User: The target is a bacterial HEPN domain-containing protein: MNRARDWLEQARHNLRHAQGSLGLGDYAWACFAAQQAAEAALKGLHLARGQVAWGHSILDLLADLPEDVDVPEDLVEAAKVLDKYYIPTRYPDAHPAGPAARHYTRLEAEEALDLAQKILAFVEEKL

The starting minibinder is: GREELEAYIKTSEEFLAYLQRKVEDLKAEVVVFKVKAELYKSGAMEPDNSTGGLTAEQVIAKNKALIADTKKAVPGMKKLIAELKAKVEKLKAQ

The two are predicted to dock like this:
């Protein structure tokens, strides 16, 4: 239909990759892909509201939504957690061979997926 | 199992394509805002609120940083895909 729904479909694809990463023990990639899923979903919501979203921060993307969009506090907390997984300059270049990859756990990847799903569900509700 | 690896290869290739498209879209936005910055300076165009209050220079700087960050993920994704494909080829030889 429009670019907003294309962004949501992209978010679902990113989340599918995060799920596959978790299932195969690629926890760093799972966390990163989960953050990218949330980012894509929120860009779709901004576009549906006539805005062009800027940046990578899930927290900033939530804060920049129009005032008539009610953002629950638990999503703000989710965004703060997801923002930890954005930093690809220290991370994707070293993954899977870099020292940063060994510091990611299954628990962190599971949390990242859960929080990204909450962001996707919020976006689906508000579209 | 082999089917799980093949599915992961597919989503990995889709995610790589997404990252590469994101880089190209960000590059295109940089070009657009360089032109807008000149038009704003000359008075030929008035800024609007589509950027949420960011100046053209701020949009350009943010996009350049995002391009750099996103590009750094590409080699890692390519390496992951190559390793997964090698694993599948090994399983097919059994």
């Amino acid at each position: 239909m429009n670019r907003a729904r294309d962004w949501l479909e992209q978010a679902r694809h990113n989340l599918r990759h995060a799920q596959g990463s978790l299932g195969l023990g690629d926890y760093a990639w799972a966390c990163f892909a989960a953050q990218q899923a949330a980012e894509a979903a929120l860009k779709g919501l901004h576009l549906a509201r006539g805005q062009v979203a800027w940046g990578h921060s899930i927290l900033d993307l939530l804060a920049d939504l129009p005032e008539d969009v009610d953002v629950p506090e638990d999503l703000v907390e989710a965004a703060k957690v997801l923002d930890k997984y954005y930093i690809p300059t220290r991370y994707p270049d070293a993954h899977p061979a870099g020292p940063a990859a060994r510091h990611y756990t299954r628990l962190e990847a599971e949390e990242a997926l859960d929080l990204a799903q909450k962001i996707l569900a919020f976006v689906e509700e508000k579209l | 199992g082999r089917e799980e690896l093949e599915a992961y290869i597919k989503t990995s290739e889709e995610f790589l394509a997404y990252l590469q498209r994101k880089v190209e879209d960000l590059k295109a936005e940089v070009v657009v805002f360089k032109v807008k910055a000149e038009l704003y300076k000359s008075g030929a165009m008035e800024p609007d609120n589509s950027t949420g209050g960011l100046t053209a220079e701020q949009v350009i700087a943010k996009n350049k940083a995002l391009i750099a960050d996103t590009k750094k993920a590409v080699p890692g994704m390519k390496k992951l895909i190559a390793e997964l494909k090698a694993k599948v080829e090994k399983l097919k030889a059994q």

How does it sit?

Model: Structures and changes in binding are all predicted here, never measured. The binder's first helix lays Tyr8, Phe15, Tyr18 and Lys22 along the target's helices. Its second helix and a loop add contacts around target Trp29, Trp54 and Tyr86.

User: Say what the binder substitutions Phe15Lys and Asn63Gln do to the interaction.

Model: Phe15 nestles among target Asn14, His17, Phe32, Ala33 and Gln36; Asn63 touches target Trp54. The predicted interaction loosens greatly, with no reliable pose. Burying a charge may be responsible, though neither substitution is isolated.

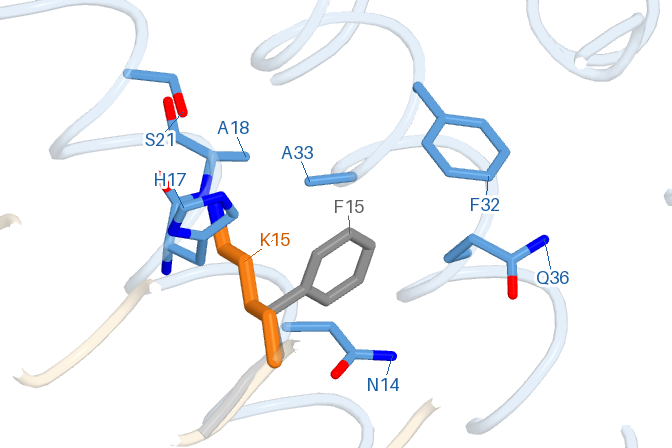
Phe15Lys overlaid on the parent's pose, old side chain gray and new orange, with target residues including His17 and Phe32 blue. Each close-up shows one of several predicted models, with close polar atoms joined by dashes; some don't hold up in repeat predictions, and the text doesn't count them.

User: Would Leu19Ser compromise the hold?

Model: Leu19 rests against target Phe32. The predicted hold weakens sharply. Serine loses that contact and the binder shifts, suggesting the ring needs a hydrophobic partner.

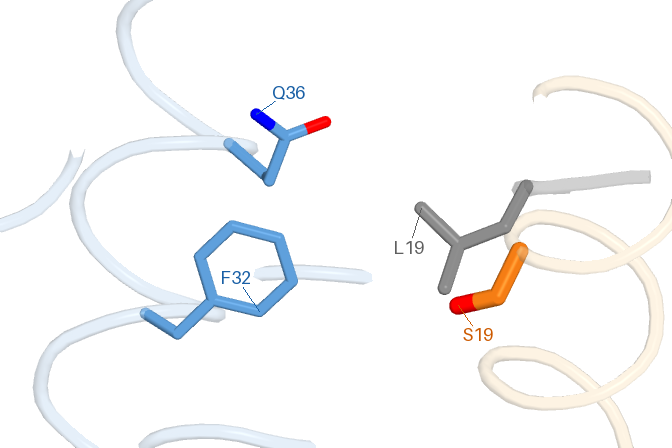
Leu19Ser beside target Phe32 and Gln36.

User: How does Phe15Tyr affect recognition?

Model: Phe15 fills the pocket between target His17 and Phe32. Predicted recognition suffers badly. Tyrosine keeps the same neighbours, but binder Thr11 loses its hydrogen bond to target His17. The hydroxyl may not fit.

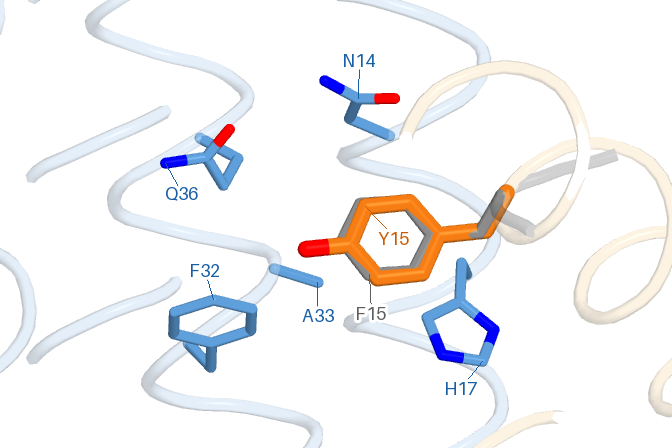
Phe15Tyr among target His17, Phe32 and Gln36.

User: Is Phe15Ile likely to be harmful?

Model: It replaces the same pocket-filling ring, and is predicted to be harmful. Isoleucine reaches only target Asn14 and His17, apparently too short to fill the space.

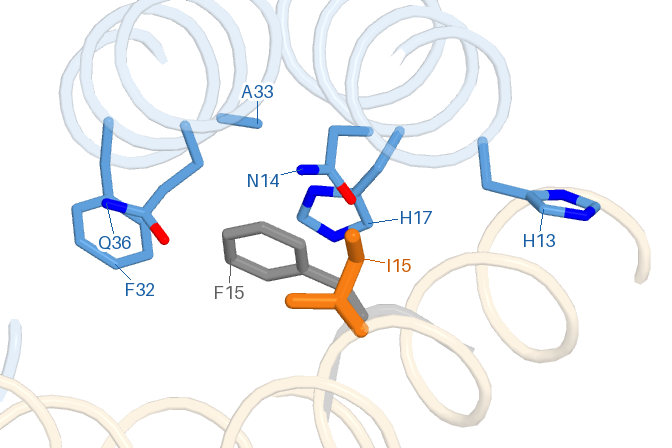
Phe15Ile with target Asn14, His17 and Phe32.

User: Verdict on Leu5Gly, Tyr18Ala and Leu80Arg?

Model: Leu5 touches target Leu24, and Leu80 target Trp29; Tyr18 lies against target Gln10 and Asn14 and hydrogen-bonds to Gln36. The prediction is strongly detrimental. Arg80 gains a salt bridge to target Asp26, probably outweighed by the packing that glycine and alanine surrender.

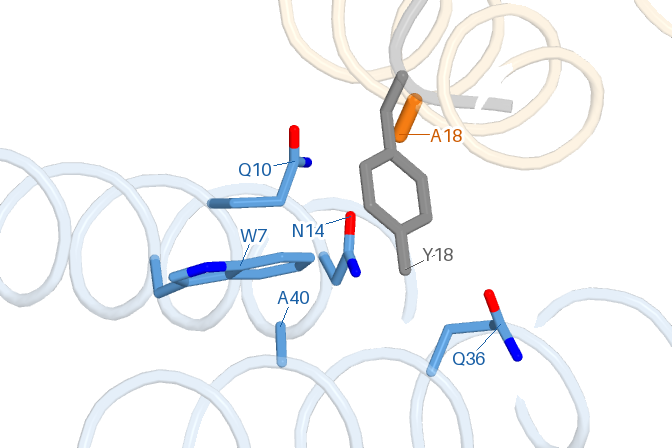
Tyr18Ala near target Gln10, Asn14 and Gln36.

User: What do Phe15His and Tyr18Leu do to the interaction?

Model: Both original rings contact target Asn14 and Gln36. The modelled interaction loosens drastically, and no dependable pose emerges. A more polar ring and a lost hydroxyl could each contribute.

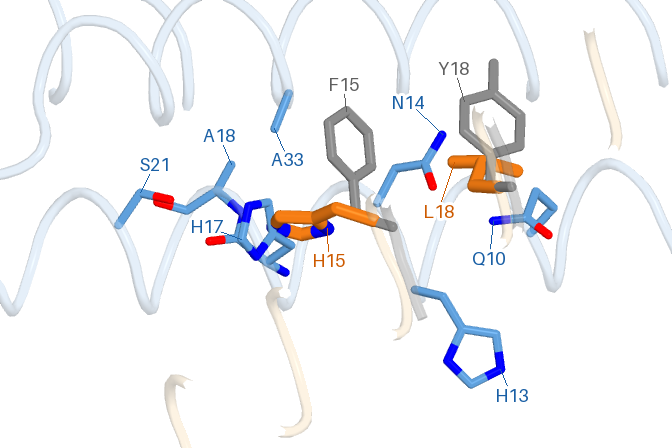
Phe15His and Tyr18Leu overlaid on the parent's pose, near target Asn14 and His17.

User: Would Thr51Ser and Lys79Ala compromise the hold?

Model: Thr51, in the loop, touches target Trp54; Lys79 has no lasting partner. The hold is predicted to tighten, making this design the parent. Ser51 leaves Trp54, Ala79 grazes target Pro96, and binder Tyr18 and Asp25 reach target Trp7. Neither substitution can be credited alone.

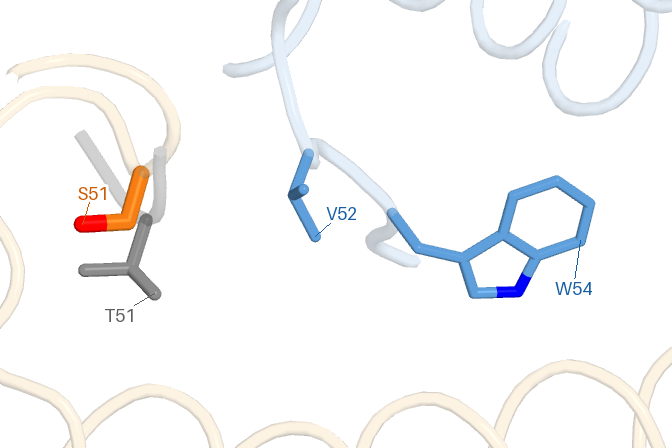
Thr51Ser near target Val52 and Trp54.

User: Help me understand how Asp69Ser affects recognition.

Model: In this parent, Asp69 on the second helix contacts target Pro88. Predicted recognition improves, so serine is kept. The binder shifts, leaving target Trp7, while Ser69 and Ala73 form backbone hydrogen bonds with target His95 and Glu29 bonds to target His56. Shedding the charge may permit closer seating.

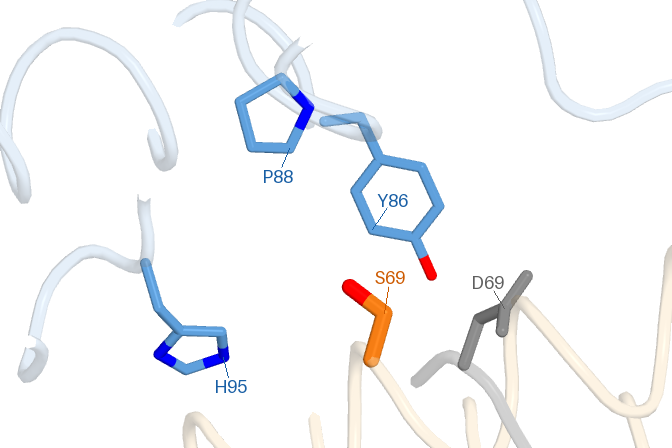
Asp69Ser with target Tyr86, Pro88 and His95.

User: Are Val31Ala, Asn63Leu and Pro75Ala likely to be harmful?

Model: Only Asn63 meets the target, brushing His56. They are predicted to be beneficial, and all carry forward. Contacts are unchanged and offer no explanation, though replacing proline may steady the second helix.

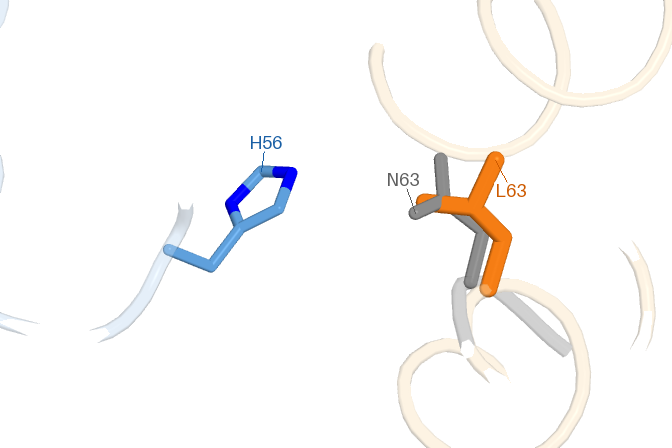
Asn63Leu beside target His56.

User: Verdict on Tyr18Arg, Glu29Asp and Leu66Ala?

Model: Tyr18 bonds to target Gln36, Glu29 contacts target Trp54 and His56, and Leu66 lies against target His56 and Tyr86. The prediction is heavily detrimental. Arg18 turns to target His13 and Asn14, Asp29 loses His56, and Ala66 loses Tyr86, so the damage may be shared.

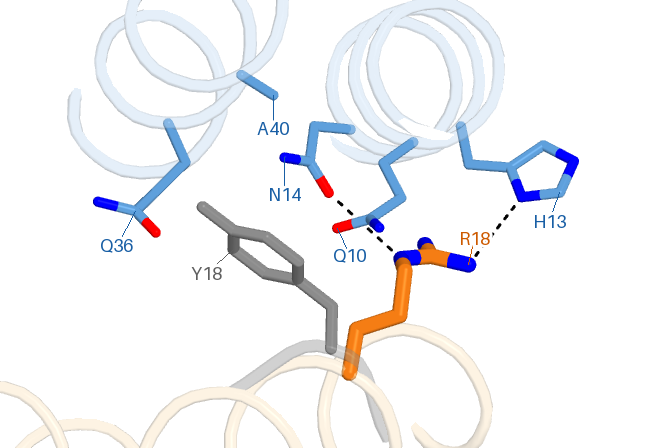
Tyr18Arg near target His13, Asn14 and Gln36.

User: Say what Glu14Gln, Arg21Met and Ser69Tyr do to the interaction.

Model: Glu14 hydrogen-bonds to target His13, Arg21 has no regular partner, and Ser69 now just skims target Ile87 and His95. The predicted interaction holds about level, and the parent stays. Met21 reaches target Trp7 and Tyr69 meets target Phe32, Tyr86 and His95, perhaps offsetting the bond Gln14 loses.

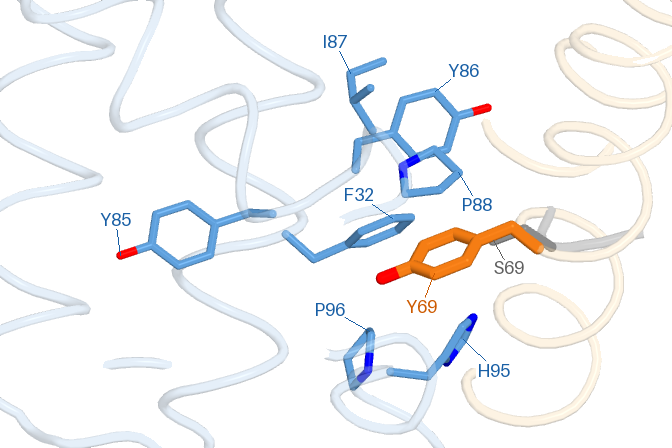
Ser69Tyr among target Phe32, Tyr86 and His95.

User: Would Ser12Asp compromise the hold?

Model: Ser12 only grazes target His17. The predicted hold is severely compromised, with no trustworthy pose. A carboxylate may be hard to accommodate so near the Phe15 pocket.

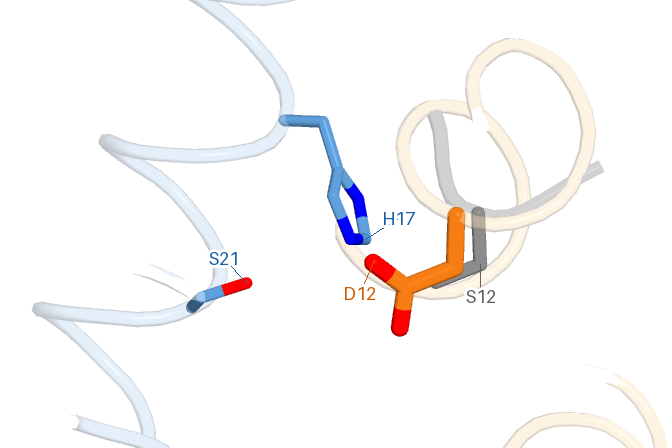
Ser12Asp overlaid on the parent's pose, near target His17 and Ser21.

User: What effect does Leu19Phe have on recognition?

Model: Leu19 leans on target Phe32. Modelled recognition suffers greatly. The ring adds target Gln36, but binder Phe15 loses target Trp29 and Tyr18 loses target Asn14. With serine also unfavourable, this site seems to need leucine-sized hydrophobic bulk.

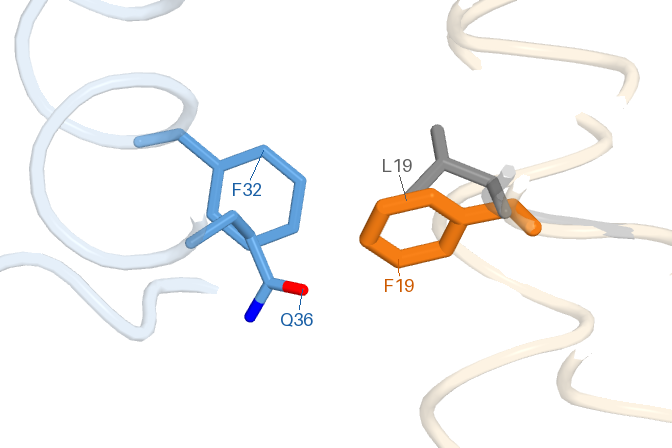
Leu19Phe against target Phe32 and Gln36.

User: Is Tyr8His likely to be harmful?

Model: Tyr8 covers target His17, Gly20, Ser21 and Leu24, hydrogen-bonding to Ser21 and Asp26. The prediction is neutral, leaving the parent in place. Histidine drops both bonds but keeps most packing, suggesting the ring matters more.

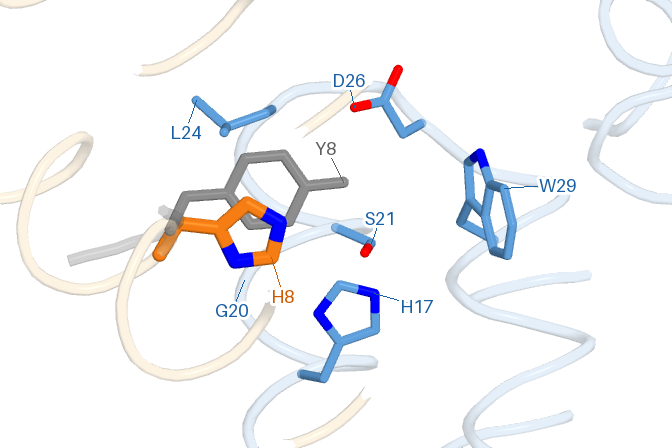
Tyr8His with target His17, Ser21, Leu24 and Asp26.

User: Verdict on Tyr18Lys, Leu63His and Leu80Ile?

Model: Tyr18 spans target Gln10, Asn14 and Gln36; Leu63 brushes target His56, and Leu80 target Asp26 and Trp29. The prediction is strongly detrimental. His63 remains peripheral and Ile80 settles against Trp29, while Lys18 retains only Gln10, making it the likeliest, though unproven, cause.

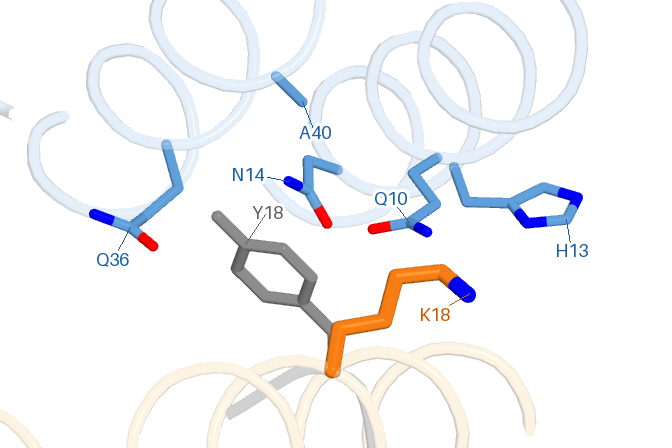
Tyr18Lys near target Gln10, Asn14 and Gln36.

User: What do Phe15Tyr, Arg21Phe and Leu66Met do to the interaction?

Model: Phe15's pocket now includes target Trp29, Arg21 is free, and Leu66 contacts target His56 and Tyr86. The predicted interaction loosens greatly. Phe21 reaches target Trp7, but Met66 loses Tyr86. Tyr15 keeps its neighbours, yet its earlier solo result makes it suspect.

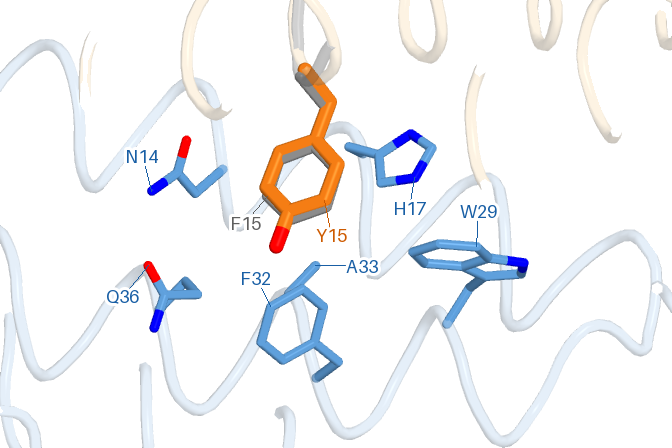
Phe15Tyr among target His17, Trp29 and Phe32.

User: Would Phe15Tyr with Ser69Asp compromise the hold?

Model: Phe15 occupies its pocket, and Ser69 skims target Ile87 and His95. The predicted hold weakens. Asp69 returns to target Pro88, and binder Lys72 loses target His95. Both residues compared unfavourably before, so both may contribute.

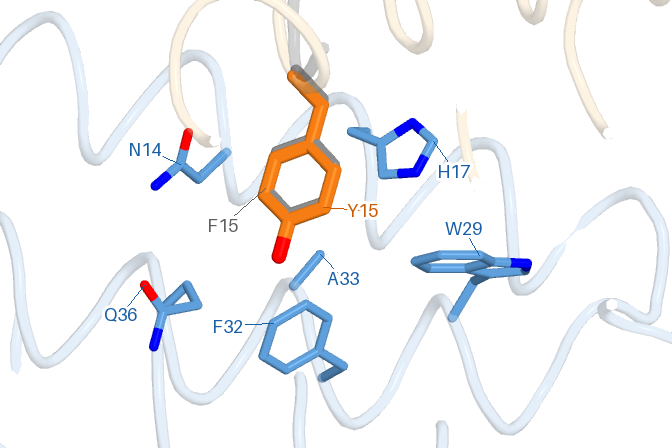
Phe15Tyr with target Trp29, Phe32 and Gln36.

User: How do Leu19Phe, Lys22Asn and Ser69Ile affect recognition?

Model: Leu19 touches target Phe32, Lys22 bonds to target Gln36 and forms a salt bridge with Glu39, and Ser69 lies near target His95. Predicted recognition suffers badly. The binder shifts, Asn22 loses both links, and Ile69 meets target Tyr86 and Pro88. Phe19's bulk could again be involved.

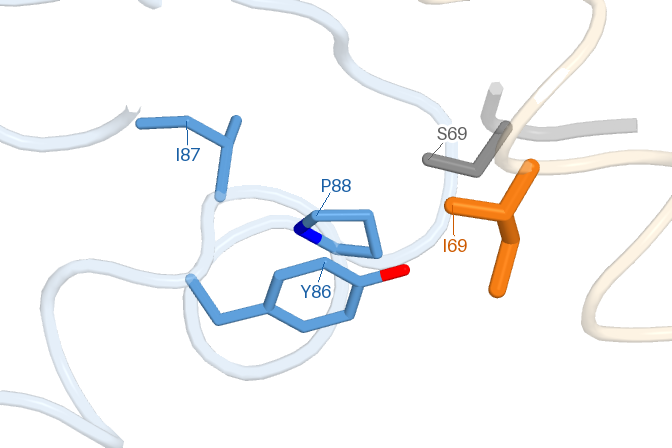
Ser69Ile beside target Tyr86, Ile87 and Pro88.

User: Which design is best overall?

Model: The one carrying Val31Ala, Thr51Ser, Asn63Leu, Asp69Ser, Pro75Ala and Lys79Ala. It has a confidently modelled interface and is predicted to bind far better than the start: GREELEAYIKTSEEFLAYLQRKVEDLKAEVAVFKVKAELYKSGAMEPDNSSGGLTAEQVIAKLKALIASTKKAVAGMKALIAELKAKVEKLKAQ

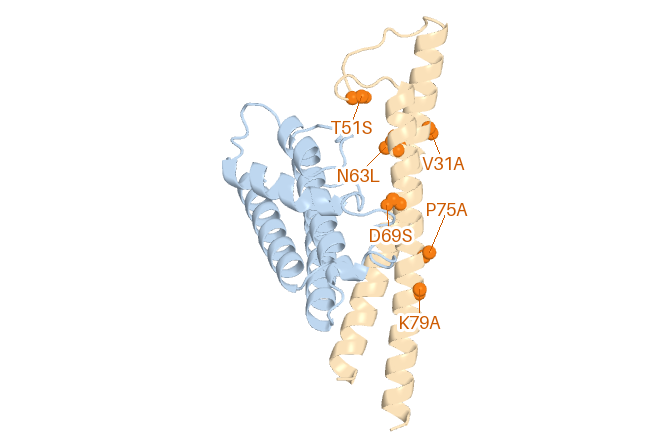
The final complex, target pale blue and binder pale orange, with substituted side chains as orange spheres.

User: What does this target want from a binder?

Model: The predictions favor a first helix with phenylalanine at 15, filling the pocket around target His17, Trp29 and Phe32, and leucine at 19 against Phe32. Position 8 takes tyrosine or histidine over target Gly20 and Leu24. Tyr18 and Lys22, which bond to target Gln36, look worth keeping, although they change only alongside other substitutions.

On the second helix, serine is favored over aspartate at 69, near target His95, and tyrosine appears tolerable in combination. Binder Leu66 and Glu29 support the contact around target His56, again without being tested alone.

The predictions argue against aspartate at 12, a hydroxyl or smaller side chain at 15, and either serine or phenylalanine at 19. Extra contacts elsewhere do not appear to compensate for disturbing that core.